# Shaping a nanobody against a ThiamineS protein

A leucine on a helix of the target, the ThiamineS protein from Dethiobacter alkaliphilus, sat at the centre of this site, ringed by the starting nanobody's hydrophobic side chains. All structures and binding effects here were computed, and none was measured.

Target sequence: MSEMQAVEIRCFGKLRRVHDERQWPVPYYYTIKKECSAAELVQMLNLSEEEVEAVFINGNVTALEKGRIKPGDRVGIIPFGTPGAVRLLLGIKQPQKE

Starting nanobody: EVQLVESGGGLVRAGGSLRLSCAASLRTFSRIILAMGWFRQDPGKEREFVAAITWFGNSTSYPDSVKGRFTISKDNARNAVYLQMNNLKPEDTAVYYCAVLVDDPDLGGFTIYWGQGTQVTVSS

Predicted starting complex, target first:
Amino acid sequence: MSEMQAVEIRCFGKLRRVHDERQWPVPYYYTIKKECSAAELVQMLNLSEEEVEAVFINGNVTALEKGRIKPGDRVGIIPFGTPGAVRLLLGIKQPQKE
Amino acid sequence: EVQLVESGGGLVRAGGSLRLSCAASLRTFSRIILAMGWFRQDPGKEREFVAAITWFGNSTSYPDSVKGRFTISKDNARNAVYLQMNNLKPEDTAVYYCAVLVDDPDLGGFTIYWGQGTQVTVSS
């Protein structure tokens, strides 16, 4: 029986509404039993991968397809359409699309 | 609700150095700093990104125009960010603005607060 460690979830930008709509505190603590991918976490949270550009894991921005999330991690969910100044401050590379 | 105090600007000869400082004053309850950084602007031109540092990591970013000459650093305990500017050139002349990116649940997500700006002038 492990003492489950929650993942600390913050949805950013336009996805911030998820916290309000679902009555999640900020941050929201979500229990996972073992390491998962960022894409798996997004699906477990009932978020669309089409709306999520990247994740913030323990202070580092990582592409959705590359991220690994462990129990106890701090995760920020970063949407597509984030304003340019916000993207620059977070260090998100511009998408290839014009 | 968030106030920024910038300092360190001034007049310097080309090749010289300046160090900008910016401290953020936050109410303690729901606001989390995610990143801080610097932008600069000449009158009549668009604001240009200069440097950023993430708050709970240590990732820094710079455009090519300042990479290798400017260094951003932080002091998390004081909610402060610093920009060390070396080998200054006349084209670095601008008003430099501190920026703080916060997660503000009362405002529904990402919010950037801007300082009032500090003038940096680099003479030949």
């Amino acid at each position: 029986m492990s003492e489950m460690q929650a993942v600390e979830i913050r949805c950013f930008g336009k996805l911030r509404r998820v916290h309000d709509e679902r009555q999640w505190p900020v941050p929201y603590y979500y229990t996972i039993k073992k390491e998962c991918s960022a894409a798996e976490l997004v699906q477990m949270l009932n978020l669309s991968e089409e709306e999520v550009e990247a994740v913030f894991i323990n202070g580092n921005v990582t592409a959705l397809e590359k991220g690994r999330i462990k129990p106890g991690d701090r995760v920020g969910i970063i949407p597509f359409g984030t304003p340019g100044a916000v993207r620059l401050l977070l260090g998100i590379k511009q998408p290839q699309k014009e | 609700e968030v106030q920024l105090v910038e300092s360190g600007g001034g007049l310097v000869r080309a090749g010289g150095s300046l160090r900008l400082s910016c401290a953020a004053s936050l109410r303690t309850f729901s606001r989390i700093i995610l990143a801080m950084g610097w932008f600069r602007q000449d009158p009549g031109k668009e604001r240009e990104f200069v440097a950023a540092i993430t708050w709970f990591g240590n990732s820094t970013s710079y455009p090519d125009s300042v990479k290798g000459r400017f260094t951003i650093s932080k002091d998390n305990a004081r909610n402060a960010v610093y920009l060390q500017m070396n080998n200054l050139k006349p084209e670095d002349t601008a008003v430099y603005y501190c920026a703080v990116l916060v997660d503000d649940p009362d405002l529904g997500g990402f919010t950037i607060y801007w300082g009032q700006g500090t003038q940096v002038t680099v003479s030949s």

Numbering runs sequentially along each chain, with no antibody scheme. That leucine was target L89, with A85, V86, L88 and L90 beside it. The nanobody also reached the target's strand residue F12, a polar turn at G59 and N60, and the arginines R10 and R16. Each variant was made from the working design, the best so far, and compared with it.

## P105Y

Against the target, P105Y made for an essentially unchanged binder in the model. The CDR3 proline had grazed target R16, while tyrosine lay against target R10 and V26. The new contacts brought no evident benefit, and proline stayed.

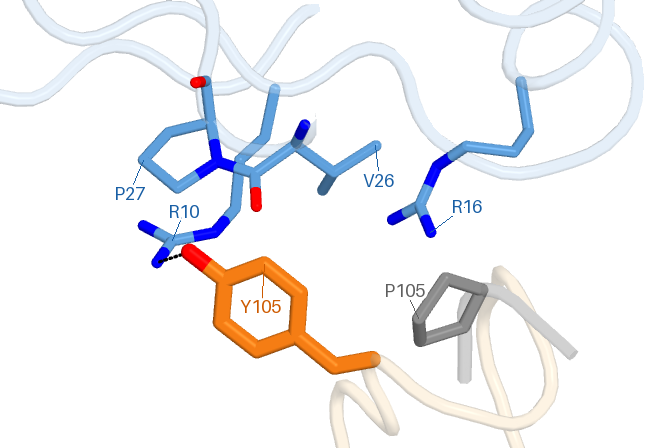
P105Y near target R10, R16 and V26, with the old side chain gray, the new one orange and target residues blue. These views use one predicted model apiece and draw its polar contacts as dashes; the text goes by what most predictions agree on, which may be fewer bonds.

## F110Y

For the F110Y variant, predicted binding strength held about level. This CDR3 phenylalanine rested on target F12, G13, T82, V86 and L90. Tyrosine kept F12, G13 and V86, which apparently sufficed, but the swap was not adopted.

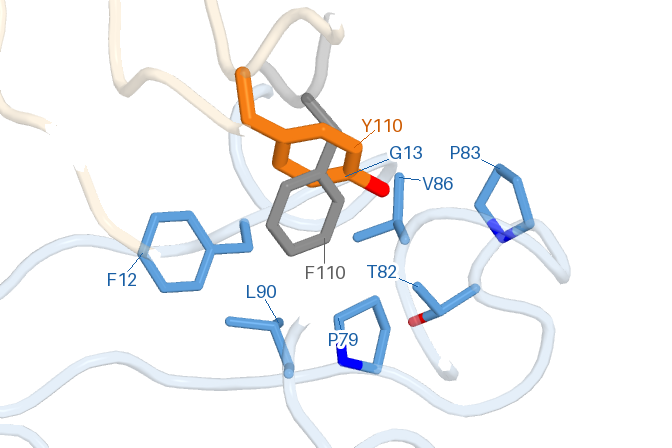
F110Y among target F12, G13, T82, V86 and L90.

## I112V

When the binder took on I112V, its modelled engagement was largely preserved. The CDR3 isoleucine covered target A85, V86 and L89. Valine reached only L89, but binder W114 picked up A85, perhaps compensating. Isoleucine remained.

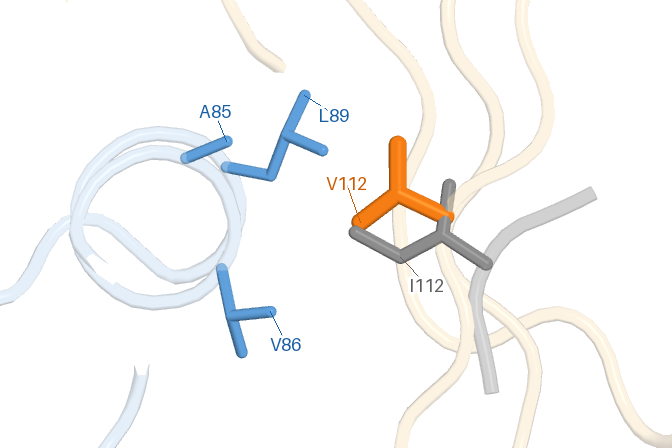
I112V beside target A85, V86 and L89.

## G108Y

Given G108Y, the model expected improved binding. The CDR3 glycine had only brushed target G13 and R16. Tyrosine lay along target R16, R17 and D20, hydrogen-bonded to D20, and made a backbone-to-backbone hydrogen bond with K14.

A tyrosine suits such a charged helix, with a ring to rest against arginines and a hydroxyl for the carboxylate. That seemingly outweighed losing binder D103's salt bridge to target R16 and binder F110's contact with target L90. This became the working design.

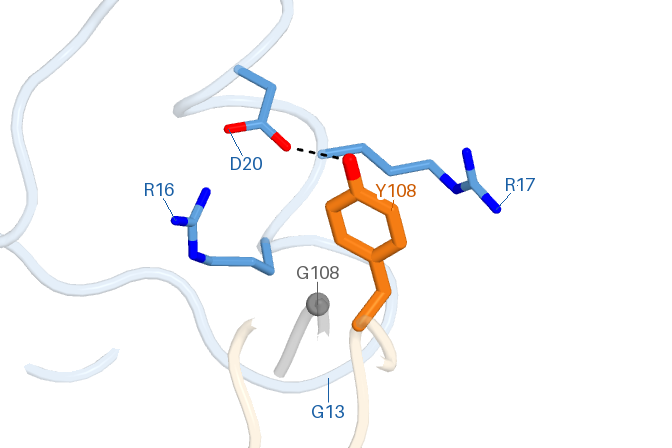
G108Y beside target R16, R17 and D20.

## F56L

Swapping the binder's F56 for leucine made for about the same predicted binding. Both side chains at this CDR2 position merely skimmed target N58, G59 and R74, a polar patch with little to offer either. The swap was set aside.

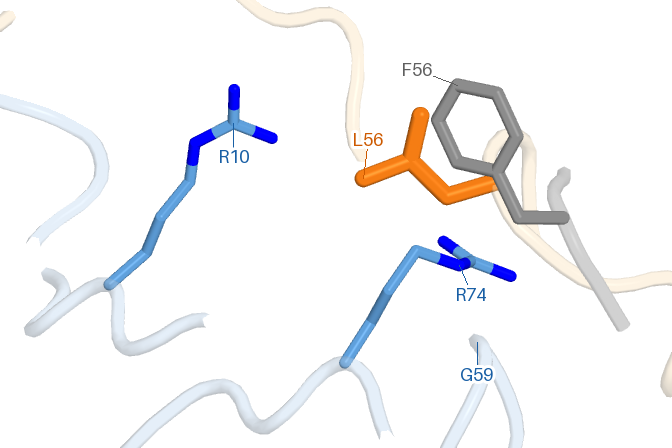
F56L near target G59 and R74.

## G57D

Predicted binding weakened for the G57D variant. Like the CDR2 glycine, aspartate sat loosely by target N58, G59 and N60, and it approached R74 without forming a salt bridge. Binder T54 lost its hydrogen bond to the target's G59 backbone, and binder N58 its bond to target N60. The side chain probably disturbed the loop's fit, so glycine stayed.

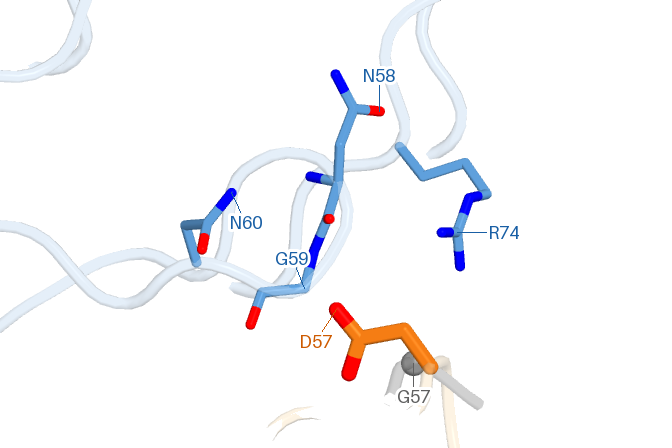
G57D near target N58, G59, N60 and R74, with the old binder laid onto the new pose.

## F110T

With F110T, the binder's computed engagement was impaired. Phenylalanine had covered target F12, G13, T82 and V86, whereas threonine hardly reached F12 and V86. Binder D103 gained salt bridges to target R10 and R16, but these apparently could not replace the hydrophobic packing. The swap was dropped.

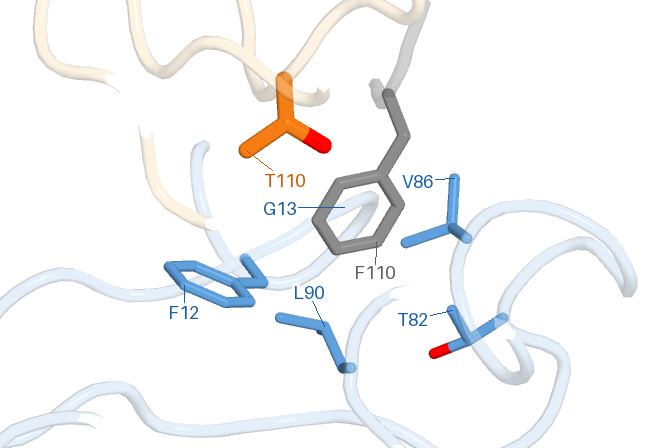
F110T facing target F12, G13, T82 and V86.

## I112W

Given I112W, the model expected greatly diminished binding. Isoleucine had fitted against target A85, V86 and L89, but the tryptophan variant could not be placed reliably. Excess bulk is a plausible cause, though no trustworthy contacts could confirm it. Isoleucine was retained.

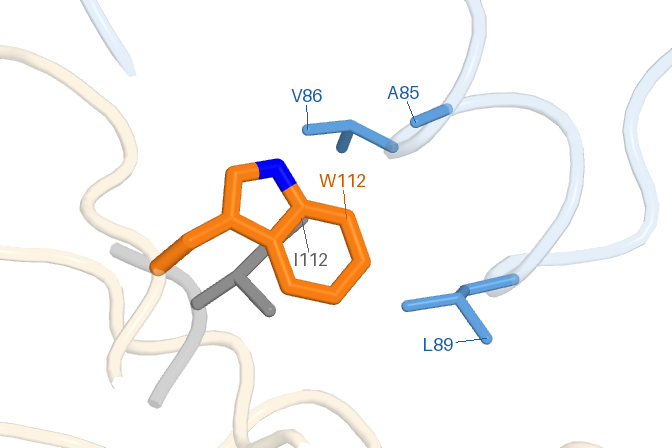
I112W with target A85, V86 and L89.

## A35V, F56E, S61N and G109N

Together, A35V, F56E, S61N and G109N made for a better predicted binder. In CDR1, valine kept alanine's contact with target L89 and added L90. Binder E56 formed a salt bridge with target R74, which phenylalanine had only skirted. Binder positions 61 and 109 stayed marginal, the former near target L88 and G91, the latter near G13.

The fuller packing and the charge pair are the likeliest explanations, but no swap was tested alone. All four entered the working design.

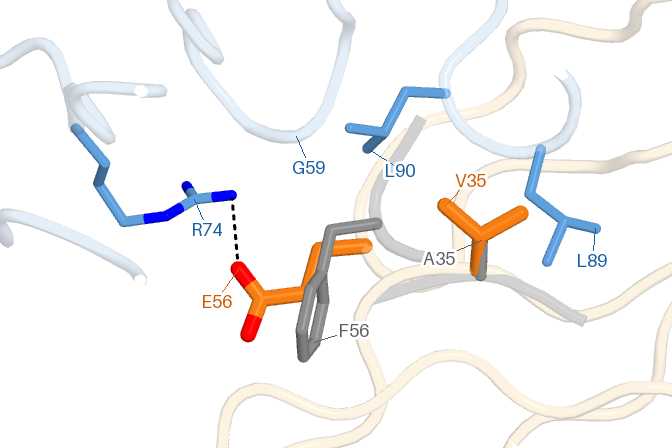
F56E and A35V with target G59, R74, L89 and L90.

## T54V

For the T54V variant, computed binding strength fell. The CDR2 threonine hydrogen-bonded to target N60 and the G59 backbone. Valine, similar in shape but lacking the hydroxyl, only leaned on target F56 and G59, and binder N58 and S59 lost backbone hydrogen bonds to target N60. The hydroxyl seemed to anchor a small network, and threonine stayed.

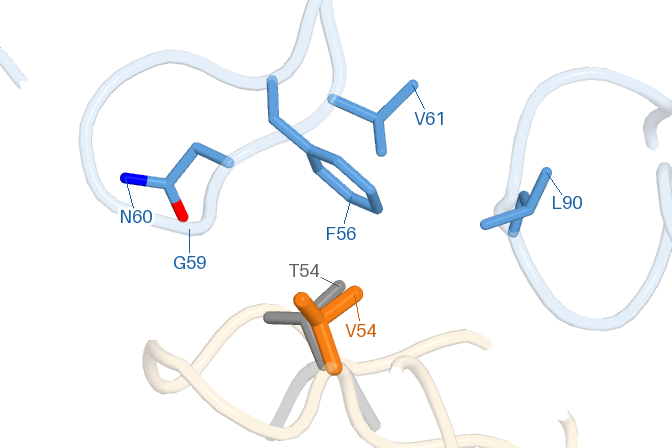
T54V beside target F56, G59 and N60.

## G37H

Once the binder took on G37H, its predicted engagement suffered. Glycine had sat lightly by target L89. Histidine reached target A85, but binder framework residue F39 lost A85 and L89, and binder F49 lost L89. Despite new contacts elsewhere, histidine seemed to crowd these rings off the helix, and it was rejected.

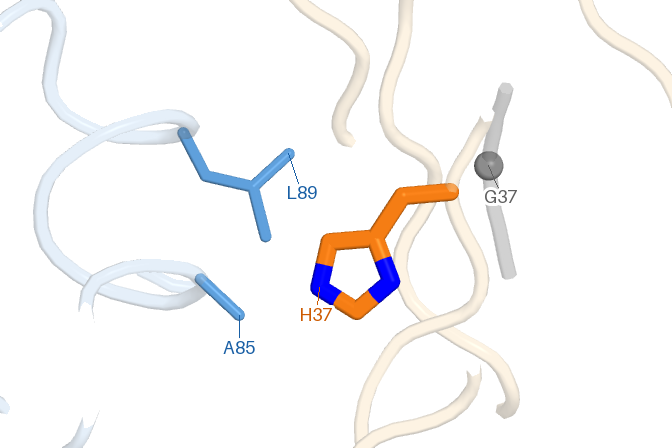
G37H beside target A85 and L89.

## E56D, G57A, S59E and Y108F

Given E56D, G57A, S59E and Y108F, the model expected diminished binding. Binder D56 kept the salt bridge to target R74, and A57 settled against target N60. However, binder E59 lost serine's hydrogen bonds to N60, and F108 held only target R16, giving up R17 and the bonds to K14 and D20. The lost hydrogen bonds may explain the decline, though the blame could not be divided. None was kept.

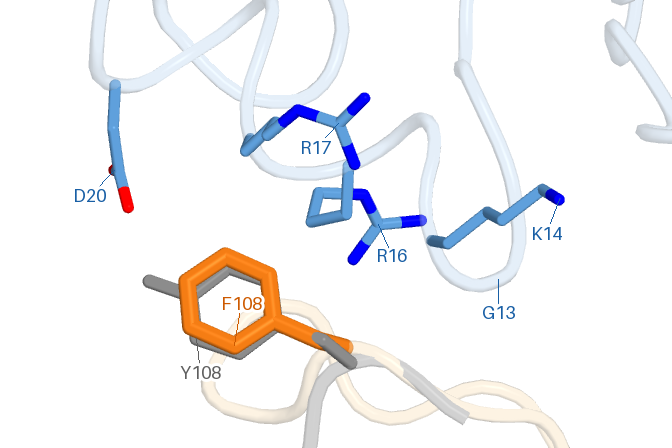
Y108F beside target K14, R16, R17 and D20.

## F110L

Against the target, F110L made for a better binder in the model. Leucine retained target F12, P79 and V86 while releasing phenylalanine's contacts with G13 and T82, and binder L101 lost target L89. The contacts did not explain the gain. Considering threonine's result, leucine may have been large enough to pack yet easier to accommodate than a ring. It joined the working design.

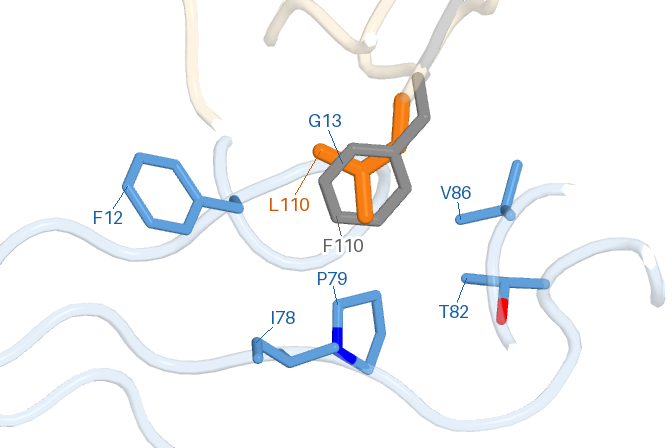
F110L among target F12, P79, T82 and V86.

## I32T, T54N, D103S and L110K

For the variant combining I32T, T54N, D103S and L110K, predicted binding strength dropped sharply. Binder T32 lost isoleucine's contact with target R10, and N54 bonded to target G59 but no longer N60. Binder S103 gave up target F12 and G13, while K110 had no stable contact where leucine had met F12, P79 and V86. Lysine is a poor chemical match for that hydrophobic patch, but any of the swaps could have contributed. All were discarded.

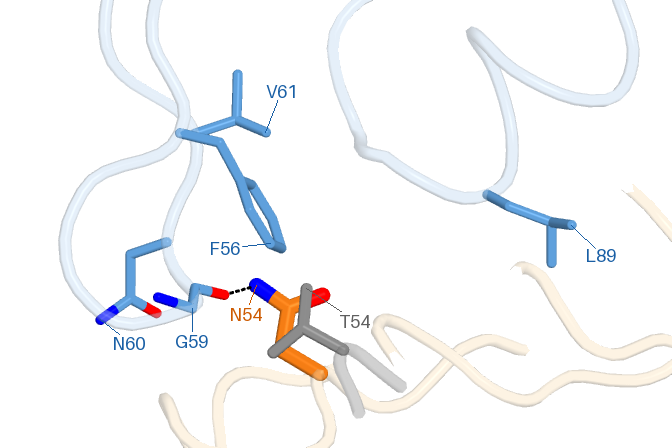
T54N near target F56, G59 and N60.

## T54K

With T54K alone, modelled engagement was severely impaired. Lysine traded threonine's hydrogen bonds to target G59 and N60 for packing on target F56 and L90 and a bond to the L90 backbone. Binder G57 also lost its backbone bond to target G59. As with valine, new contacts apparently could not replace the network at the turn, so threonine remained.

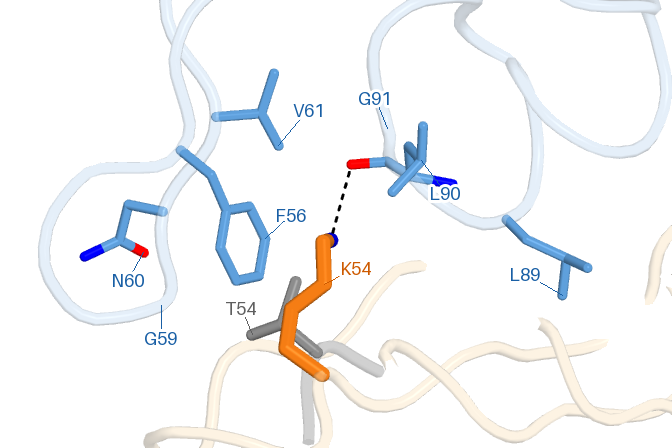
T54K among target F56, G59, N60 and L90.

## G57S

Given G57S, the model expected weaker binding. Serine hydrogen-bonded to target G59 and N60, but glycine's backbone-to-backbone bond with G59 disappeared, as did binder T54's bond to that residue. Like aspartate, serine may have disrupted a loop shape that glycine allows. Glycine stayed.

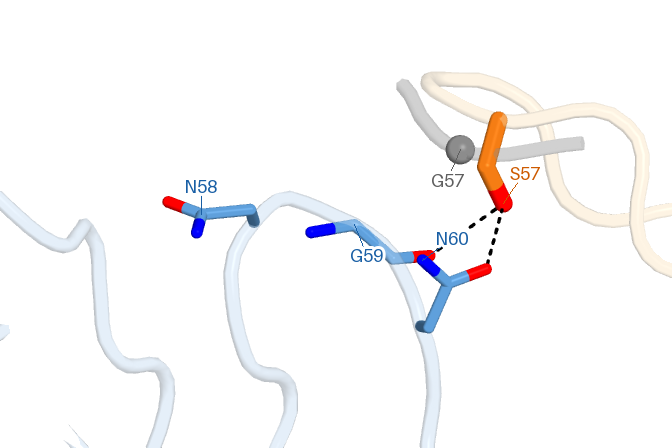
G57S beside target N58, G59 and N60.

## Y108T

Y108T made for a far worse predicted binder. Threonine kept the backbone bond to target K14 and rested against it, but lost tyrosine's contacts with R16, R17 and D20. This suggested that the benefit at binder position 108 came mainly from the side chain, and tyrosine was retained.

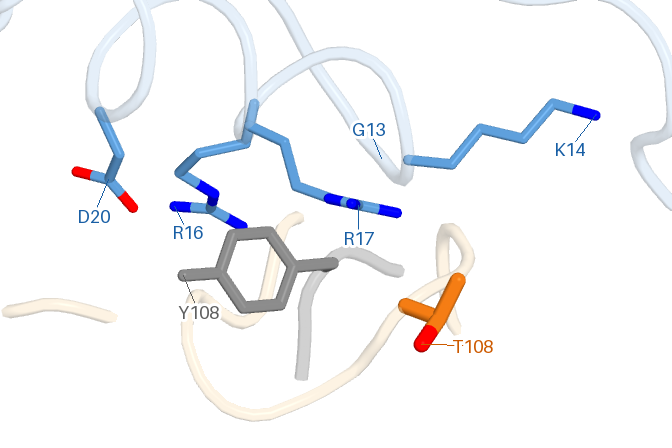
Y108T near target K14, R16, R17 and D20.

## L34G

For the L34G variant, computed binding strength fell steeply. The CDR1 leucine had spanned target F12 and F56, and glycine made no lasting contact. Binder I33 moved onto both rings, but binder G57 and D103 lost hydrogen bonds to target G59 and G13 respectively. Leucine probably both covered the rings and helped position the neighbouring loops, and it stayed.

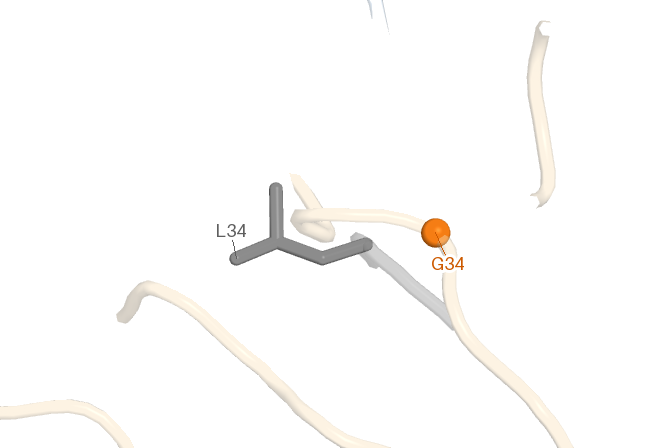
L34G, with the old binder laid onto the new pose and no target residue close enough to draw.

## N58G

When the binder took on N58G, its predicted engagement was enhanced. The CDR2 asparagine had made a backbone hydrogen bond to target N60, which glycine only brushed, so the contacts did not account for the gain. Glycine may have relieved strain in the loop. The swap was kept.

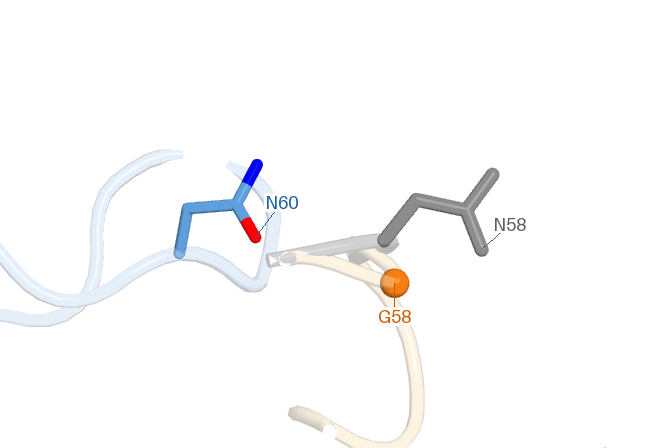
N58G beside target N60.

## What this target wants

That last variant was the best overall, carrying A35V, F56E, N58G, S61N, G108Y, G109N and F110L. It was predicted to bind far better than the starting nanobody, with a confidently modelled interface.

Final nanobody: EVQLVESGGGLVRAGGSLRLSCAASLRTFSRIILVMGWFRQDPGKEREFVAAITWEGGSTNYPDSVKGRFTISKDNARNAVYLQMNNLKPEDTAVYYCAVLVDDPDLYNLTIYWGQGTQVTVSS

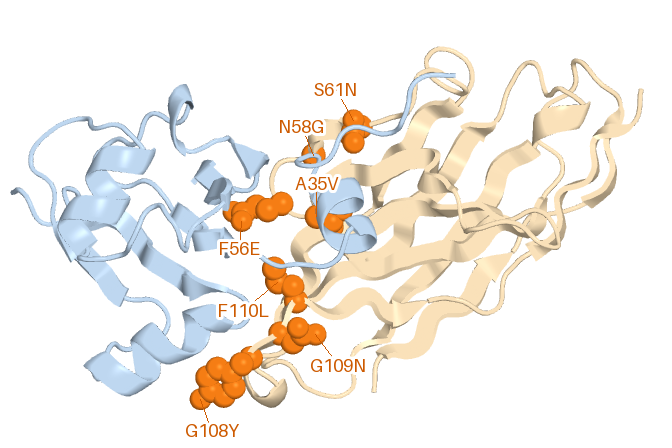
The final complex, with the target pale blue, the binder pale orange and the changed side chains as orange spheres.

The predictions favored close hydrophobic packing around the target's A85–L90 helix, supplied by binder V35, F39, F49, A52, L101 and I112. Over target F12, they favored leucine at binder positions 34 and 110. At the polar edges, they favored binder T54 and S59 hydrogen-bonding to the target's G59–N60 turn, glycines at 57 and 58, and Y108 reaching target R16, R17 and D20. An acid at binder position 56 paired with target R74, though its separate value was untested.

The predictions disfavored histidine at binder position 37, tryptophan at 112, adding a side chain at 57, replacing T54, removing the side chain at 34, and shrinking 108 or 110 to threonine. New contacts tended not to pay when they displaced the existing packing or the hydrogen bonds to target G59.